Minibinder substitutions against a dinitrogenase iron-molybdenum cofactor biosynthesis domain-containing protein

The target was a dinitrogenase iron-molybdenum cofactor biosynthesis domain-containing protein from Bacteroidota.

Target sequence: MKIAIPCVQPSASALVDDRFGRCAYFAFYDEETQQTTFVENPAAQSNEGAGPAAAQFVVSQGAEAVAARQLGPKVTSLLQSLSVRFIELNEADLTIDRVIGLF

Starting minibinder sequence: SLDALVERLVRDFREGVPNFIRDAAEQGDTSEDGIGFLRAGLRVIVQHHYDQMERLLRDPRASPRVRRIARRERDAARRALQQ

Predicted starting complex, target first:
């Protein structure tokens, strides 16, 4: 399973970004290969529809789940319609490597 | 099997569009931002369906029946994206 995690910088030591649509980067963790890649979020500068643009982006990268602190109800509904699972992170100030350790 | 997969994907898509519209309507956001999200989200759902059908068409294991369904669904999705 490939998991998308919004993050503030392209580093395993970076914090999870609390924003989904306008987060700076996504970390993509592949459970099968145990590899993590960091990609700049192309939706961050979108004037309209940052949430849908970010959802489209993570799906285009092969993500099957999003791990995040919270998602807005519209984004949650959209991800459900795309068969992308929401994994809620219940702790503040998590780093990407700490989130990966949960899987 | 790929036959079961294509049937599942088509069913999920045909149910997913009305469900997304219903969920957005239940949230009651009729502002331009809310309508813009609905329009953009629907476009994302249709584009995703198109991409899934394209992947099936590239799969050498796809039967002639799977290819016929995937082509039909891809072509319909493409037309919807052009509107």
């Amino acid at each position: 399973m490939k998991i998308a995690i919004p993050c503030v910088q392209p580093s395993a030591s970076a914090l999870v970004d609390d924003r989904f649509g306008r987060c700076a980067y996504f970390a993509f963790y592949d459970e099968e290969t145990q590899q993590t890649t960091f990609v700049e979020n192309p939706a961050a500068q979108s004037n309209e529809g940052a949430g849908p643009a970010a959802a489209q982006f993570v799906v285009s990268q092969g993500a099957e789940a999003v791990a995040a602190r919270q998602l807005g109800p519209k984004v949650t509904s959209l991800l459900q319609s795309l068969s992308v699972r929401f994994i809620e992170l219940n702790e503040a100030d998590l780093t990407i490597d700490r989130v990966i350790g949960l899987f | 099997s790929l036959d079961a997969l294509v049937e599942r994907l088509v069913r999920d898509f045909r149910e997913g569009v009305p469900n997304f519209i219903r969920d957005a309507a239940e949230q009651g956001d009729t502002s331009e931002d809310g309508i813009g999200f609905l329009r953009a989200g629907l476009r994302v759902i249709v584009q995703h369906h198109y991409d899934q059908m394209e992947r099936l068409l590239r799969d050498p294991r796809a039967s002639p029946r799977v290819r016929r369904i995937a082509r039909r669904e891809r072509d319909a999705a493409r037309r919807a994206l052009q509107q």

Every structure and binding outcome here came from computation, not from experimental measurement.

The first design carried Q47D, in the binder's second helix, and was predicted to come out far ahead of the starting sequence if tested. Both glutamine and aspartate only grazed target Q56, so the local contact did not explain the gain. Elsewhere, hydrogen bonds formed from binder R8 to target S83, from the binder's V17 backbone to target S81, and from binder N19 to target Q80. Binder D29 lost its salt bridge to target K74, and binder F37 its contact with target V75. The benefit may have come from a shift in how the binder sat. Q47D became the incumbent, the best design so far and the base for further substitutions.

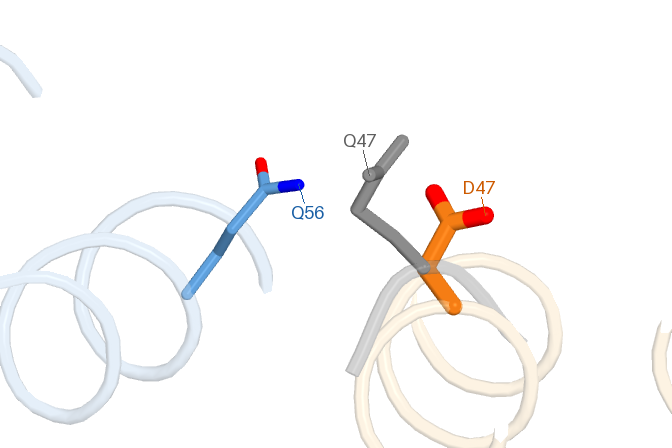
Q47D beside target Q56, with the old side chain in gray, the new one in orange and the target in blue. The close-ups each come from a single predicted structure, whose polar contacts are dashed; only those that persist from model to model count as bonds in the text.

With H48F, also in the second helix, in silico affinity fell far below the incumbent's. Histidine had rested against target V59 and L82 while hydrogen bonding to the L82 backbone. Phenylalanine kept the nonpolar contacts but had no polar group to make that bond, a likely cost. Binder R8, D12 and V17 also lost interactions around target S81 and S83, and new packing by binder D23, Q27 and F37 did not compensate.

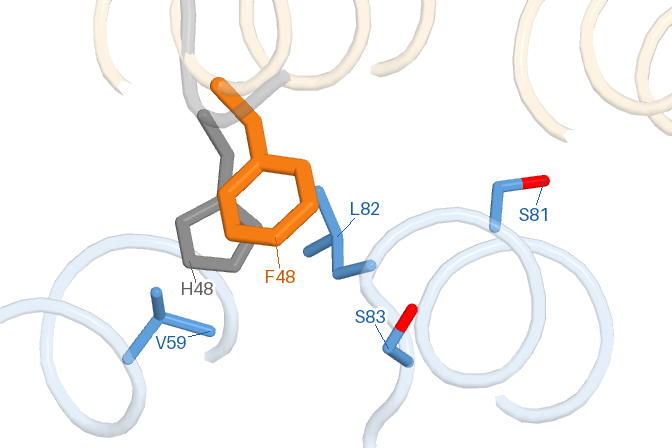
H48F with target V59, S81, L82 and S83.

H48K was expected to improve binding. Lysine kept both of histidine's roles, lying against target V59 and L82 and hydrogen bonding to the L82 backbone, as suits a long carbon chain ending in a donor. Binder Q27 gained hydrogen bonds to target S77 and the P73 backbone, and binder D23 settled against S77. The interactions of binder R8, D12 and V17 lost with H48F were lost here too, suggesting that the retained L82 bond and the new Q27 bonds better explained the difference. Q47D+H48K became the incumbent.

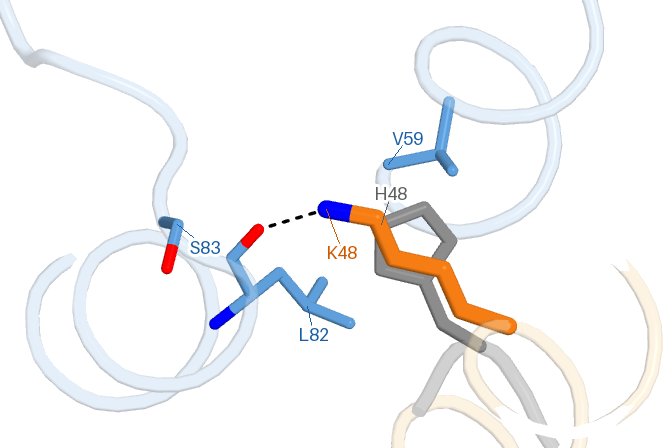
H48K with target V59, L82 and S83.

Q27R, in the first helix, was predicted to finish about level with the incumbent. Arginine gave up glutamine's hydrogen bonds to target S77 and the P73 backbone and lay against target K74 instead. Binder D29 lost both its packing and its salt bridge with K74. The contacts did not explain why these losses cost so little, and Q27 was kept.

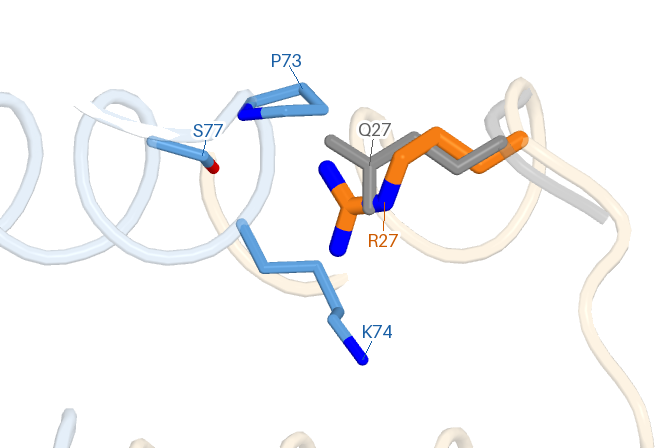
Q27R with target P73, K74 and S77.

For F20L, in the first helix, computed affinity was on par with the incumbent's. Phenylalanine had covered target S77, L78 and S81. Leucine still reached S77 and L78, and a backbone hydrogen bond replaced the packing against S81. A medium-sized hydrophobic side chain apparently sufficed here, but offered no advantage over F20.

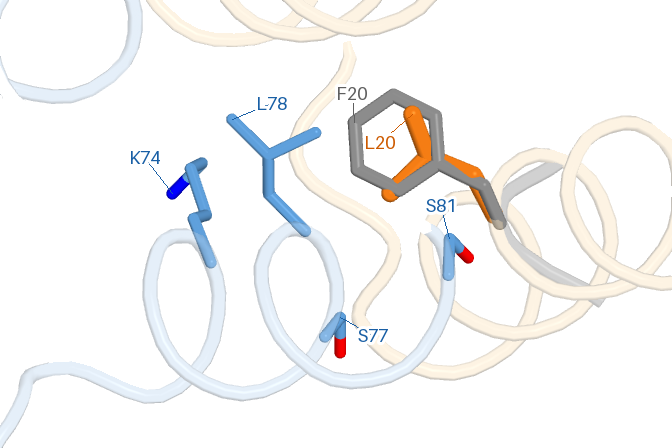
F20L with target K74, S77, L78 and S81.

A80K was expected to leave binding essentially as it was. The position lay in the binder's third helix, and neither alanine nor lysine made lasting contact with the target. The added charge presumably had no partner within reach, and it was not carried forward.

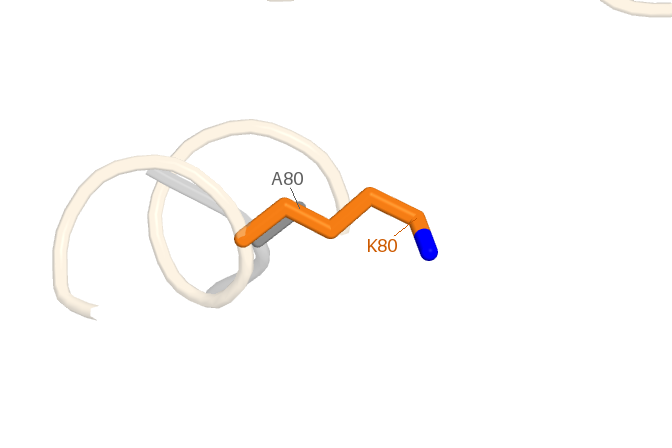
A80K, with no target residue close enough to be drawn.

D12Q, in the first helix, was predicted to test about even with the incumbent. Aspartate had hydrogen bonded to S83 in a target loop, whereas glutamine only brushed that residue. The bond therefore seemed to contribute little, perhaps because water can readily satisfy such polar groups. D12 stayed.

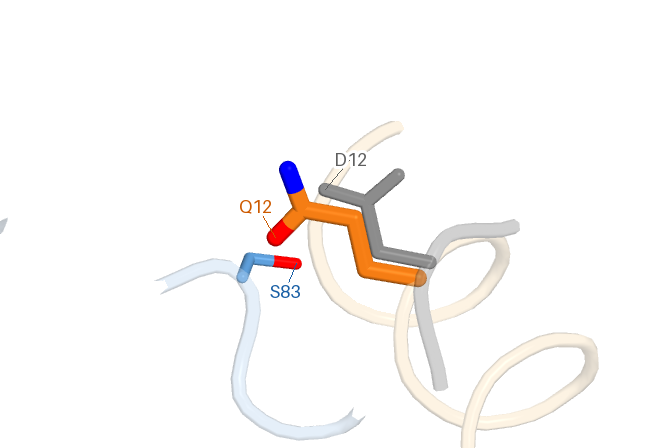
D12Q beside target S83.

In silico, the L5E variant's affinity roughly matched the incumbent's. Neither leucine nor glutamate at this first-helix position engaged the target consistently. A hydrogen bond appeared between the binder's F20 backbone and target S81, but it brought no evident benefit, and L5 was retained.

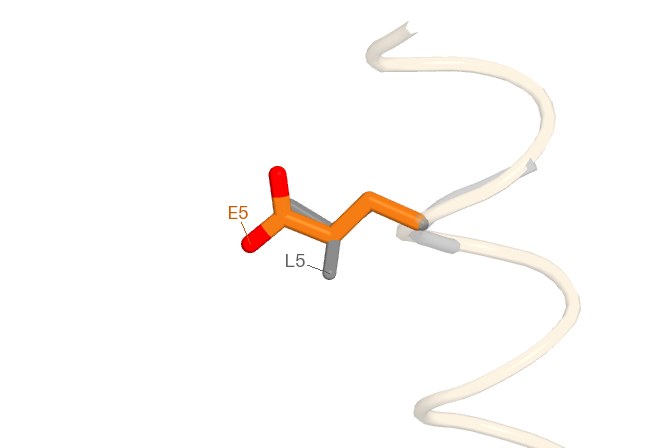
L5E, with no target residue near enough to appear.

E7Q was expected to make no real difference to binding. It removed a negative charge from the first helix, at a position where neither side chain held a contact with the target. That probably accounted for the flat result, and the incumbent stood.

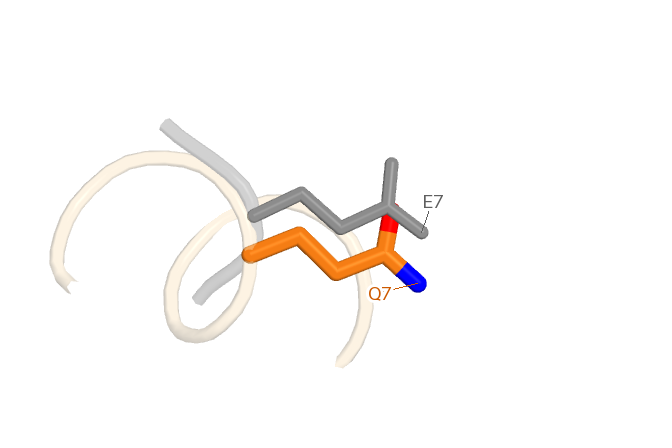
E7Q, with no target residue in drawing range.

F37D, in the second helix, was predicted to fall far behind the incumbent if tested. The phenylalanine ring had spanned target G51, P52, K74, V75 and L78, a largely nonpolar patch between two helices. Aspartate touched only K74, with which it formed a salt bridge, and binder Q27 also came to rest against that lysine. The new ion pair was apparently a poor exchange for burying the patch.

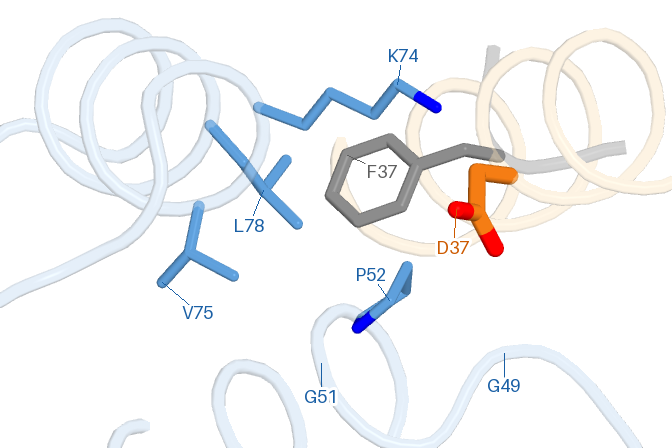
F37D with target G49, G51, P52, K74, V75 and L78.

The modelled affinity of R58Q was comparable to the incumbent's. Although the position belonged to the second helix, which supplied much of the interface, neither arginine nor glutamine made a persistent target contact. Its charge seemed unimportant to the interaction, and R58 remained.

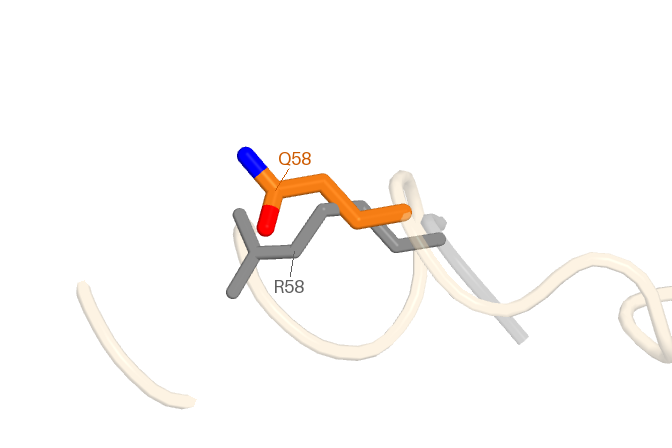
R58Q, with no target residue close enough to be shown.

F20W was expected to weaken binding greatly. Tryptophan still met target S77 and L78 but no longer S81. Binder F37 lost contact with target L78, while binder Q27 lost its hydrogen bond to the target's P73 backbone and leaned against K74. Since the smaller leucine had been tolerated, the likely problem was bulk, with the larger ring system unsettling neighboring contacts.

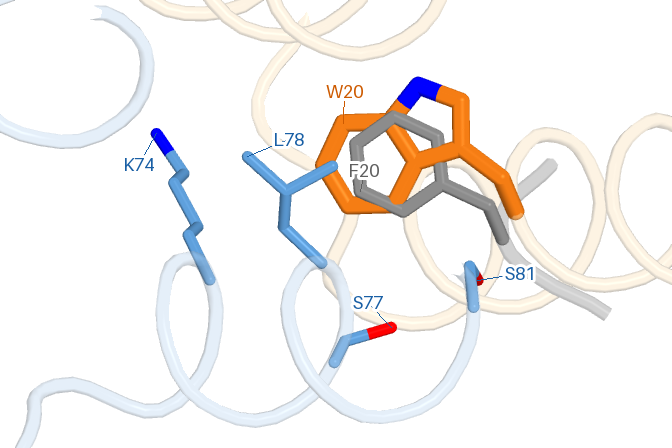
F20W with target K74, S77, L78 and S81.

F20N was predicted to trail the incumbent by a wide margin. Asparagine kept only the contact with target S81, leaving S77 and L78. It is close to leucine in size but polar, so the contrast with F20L suggested that position 20 needed a hydrophobic group able to cover L78.

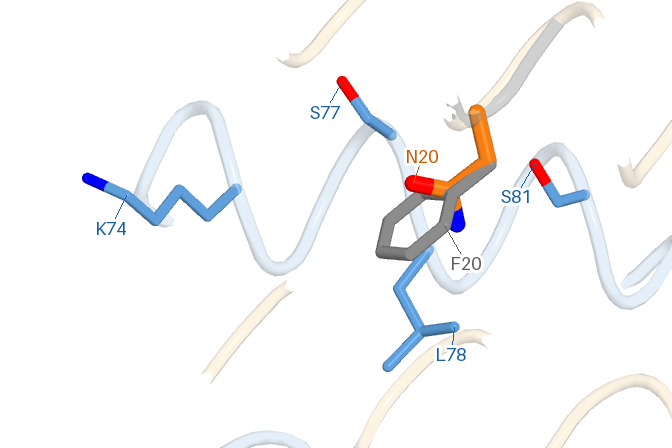
F20N with target K74, S77, L78 and S81.

With F37V, computed affinity declined sharply relative to the incumbent. Phenylalanine had bridged the target's G51 and P52 on one side and K74, V75 and L78 on the other, but the valine variant gave no reliable bound arrangement, so its contacts could not be read. Hydrophobicity alone seemed insufficient, perhaps because a short, branched side chain could not reach across the patch.

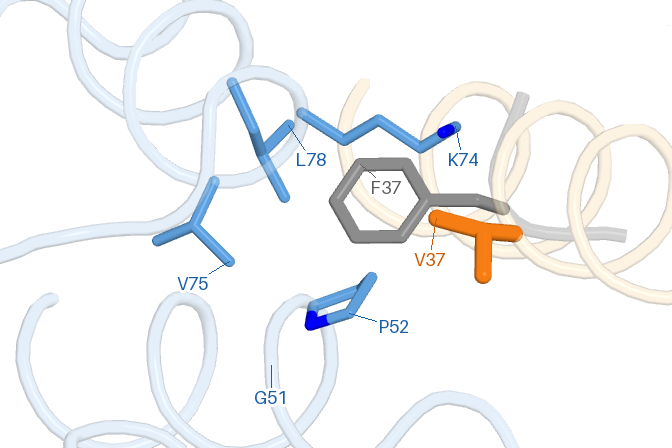
F37V with target G51, P52, K74, V75 and L78.

A40F, in the second helix, was expected to leave binding about the same. Alanine had touched target P52, and phenylalanine extended that contact to G49 and A53. There was evidently room for a ring, but the wider coverage brought no predicted gain, and A40 was kept.

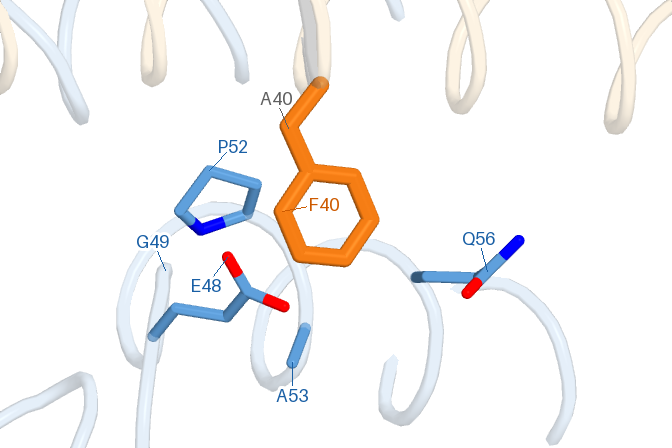
A40F with target E48, G49, P52, A53 and Q56.

D23T, in the first helix, was predicted to come out behind the incumbent. Aspartate had both nestled against target S77 and hydrogen bonded to it. Threonine preserved only the packing, and binder Q27 lost its own bond to S77. A carboxylate is a good acceptor for a serine hydroxyl, and leaving that hydroxyl without either partner plausibly caused the decline.

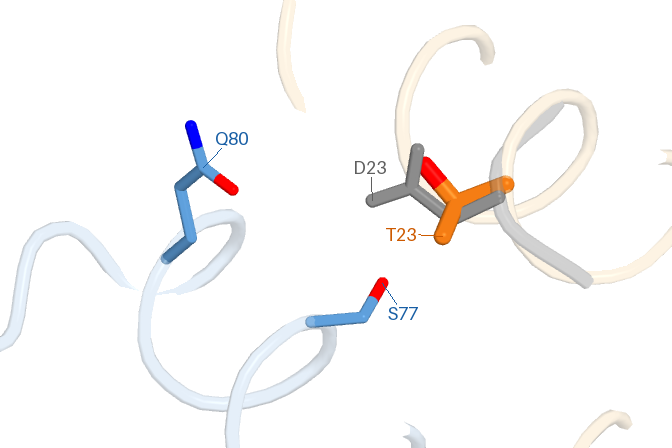
D23T with target S77 and Q80.

In silico, D29S, in the loop after the first helix, lowered affinity far below the incumbent's. Aspartate had lain against target K74 and formed a salt bridge with it, whereas the shorter, neutral serine scarcely reached it. Lost charge pairing was a natural explanation but probably an incomplete one, since Q47D and Q27R had each lost that bridge with no predicted penalty overall. Aspartate may also have helped to shape the loop.

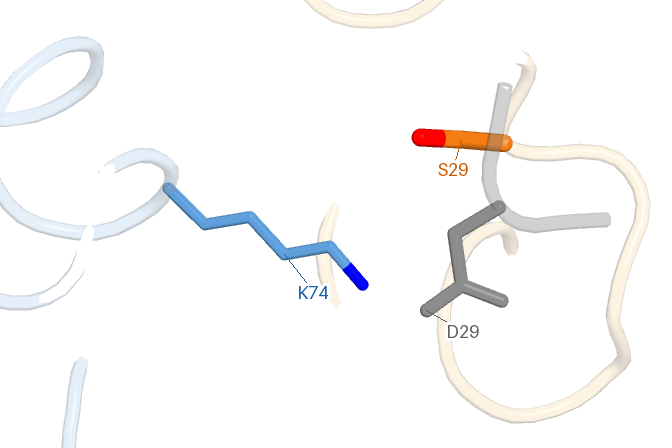
D29S beside target K74.

F37Y was expected to weaken binding, though less severely than F37D or F37V. Tyrosine kept the contacts with target P52, K74 and V75 and added a hydrogen bond to the V75 backbone. It lost G51 and L78, however, and binder Q27 lost its bond to target S77. Accommodating the hydroxyl may have moved the ring off part of the nonpolar patch, so F37 stayed.

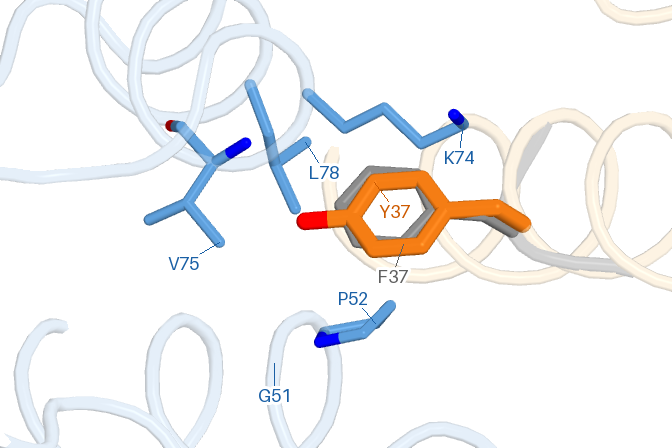
F37Y with target G51, P52, K74, V75 and L78.

The best design overall was Q47D+H48K, predicted to bind far better than the starting minibinder and modelled with a confident interface. In that model, binder D47 hydrogen bonded to target Q56, a residue it had only grazed when first introduced.

Final minibinder sequence: SLDALVERLVRDFREGVPNFIRDAAEQGDTSEDGIGFLRAGLRVIVDKHYDQMERLLRDPRASPRVRRIARRERDAARRALQQ

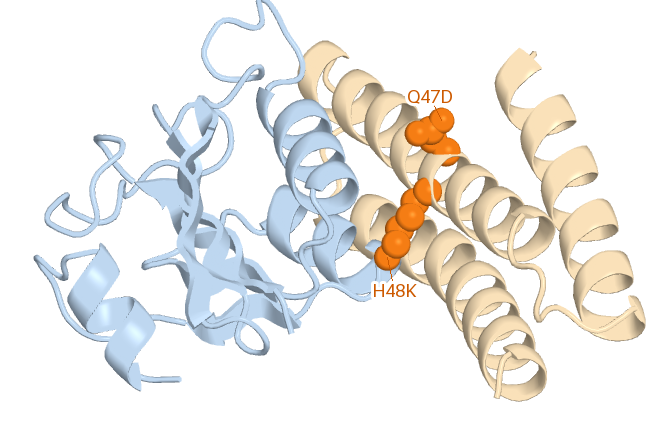
The whole final complex, with the target in pale blue, the binder in pale orange and the side chains that differ from the start as orange spheres.

Overall, the predictions favored closely fitted hydrophobic side chains bordered by polar contacts. At binder position 37, phenylalanine suited the patch formed by target G51, P52, K74, V75 and L78, while shortening it, charging it or adding a hydroxyl was unfavorable. At position 20, phenylalanine or leucine suited target S77 and L78, whereas bulky tryptophan and polar asparagine did not. Binder V44 and I45 extended the nonpolar surface toward target L82, with V44 also meeting P52 and Q56, and I45 meeting L78 and S81, but neither was varied.

Around that core, the predictions favored aspartate at binder position 23 for target S77, at 29 for K74 and at 47 near Q56. Position 48 did best with a side chain that could both lie against target V59 and L82 and donate a hydrogen bond to the L82 backbone, lysine being preferred to histidine and phenylalanine being one to avoid. The substitutions tried at binder positions 12, 27 and 40 were tolerated, as were those away from the interface at 5, 7, 58 and 80, but none offered a predicted gain.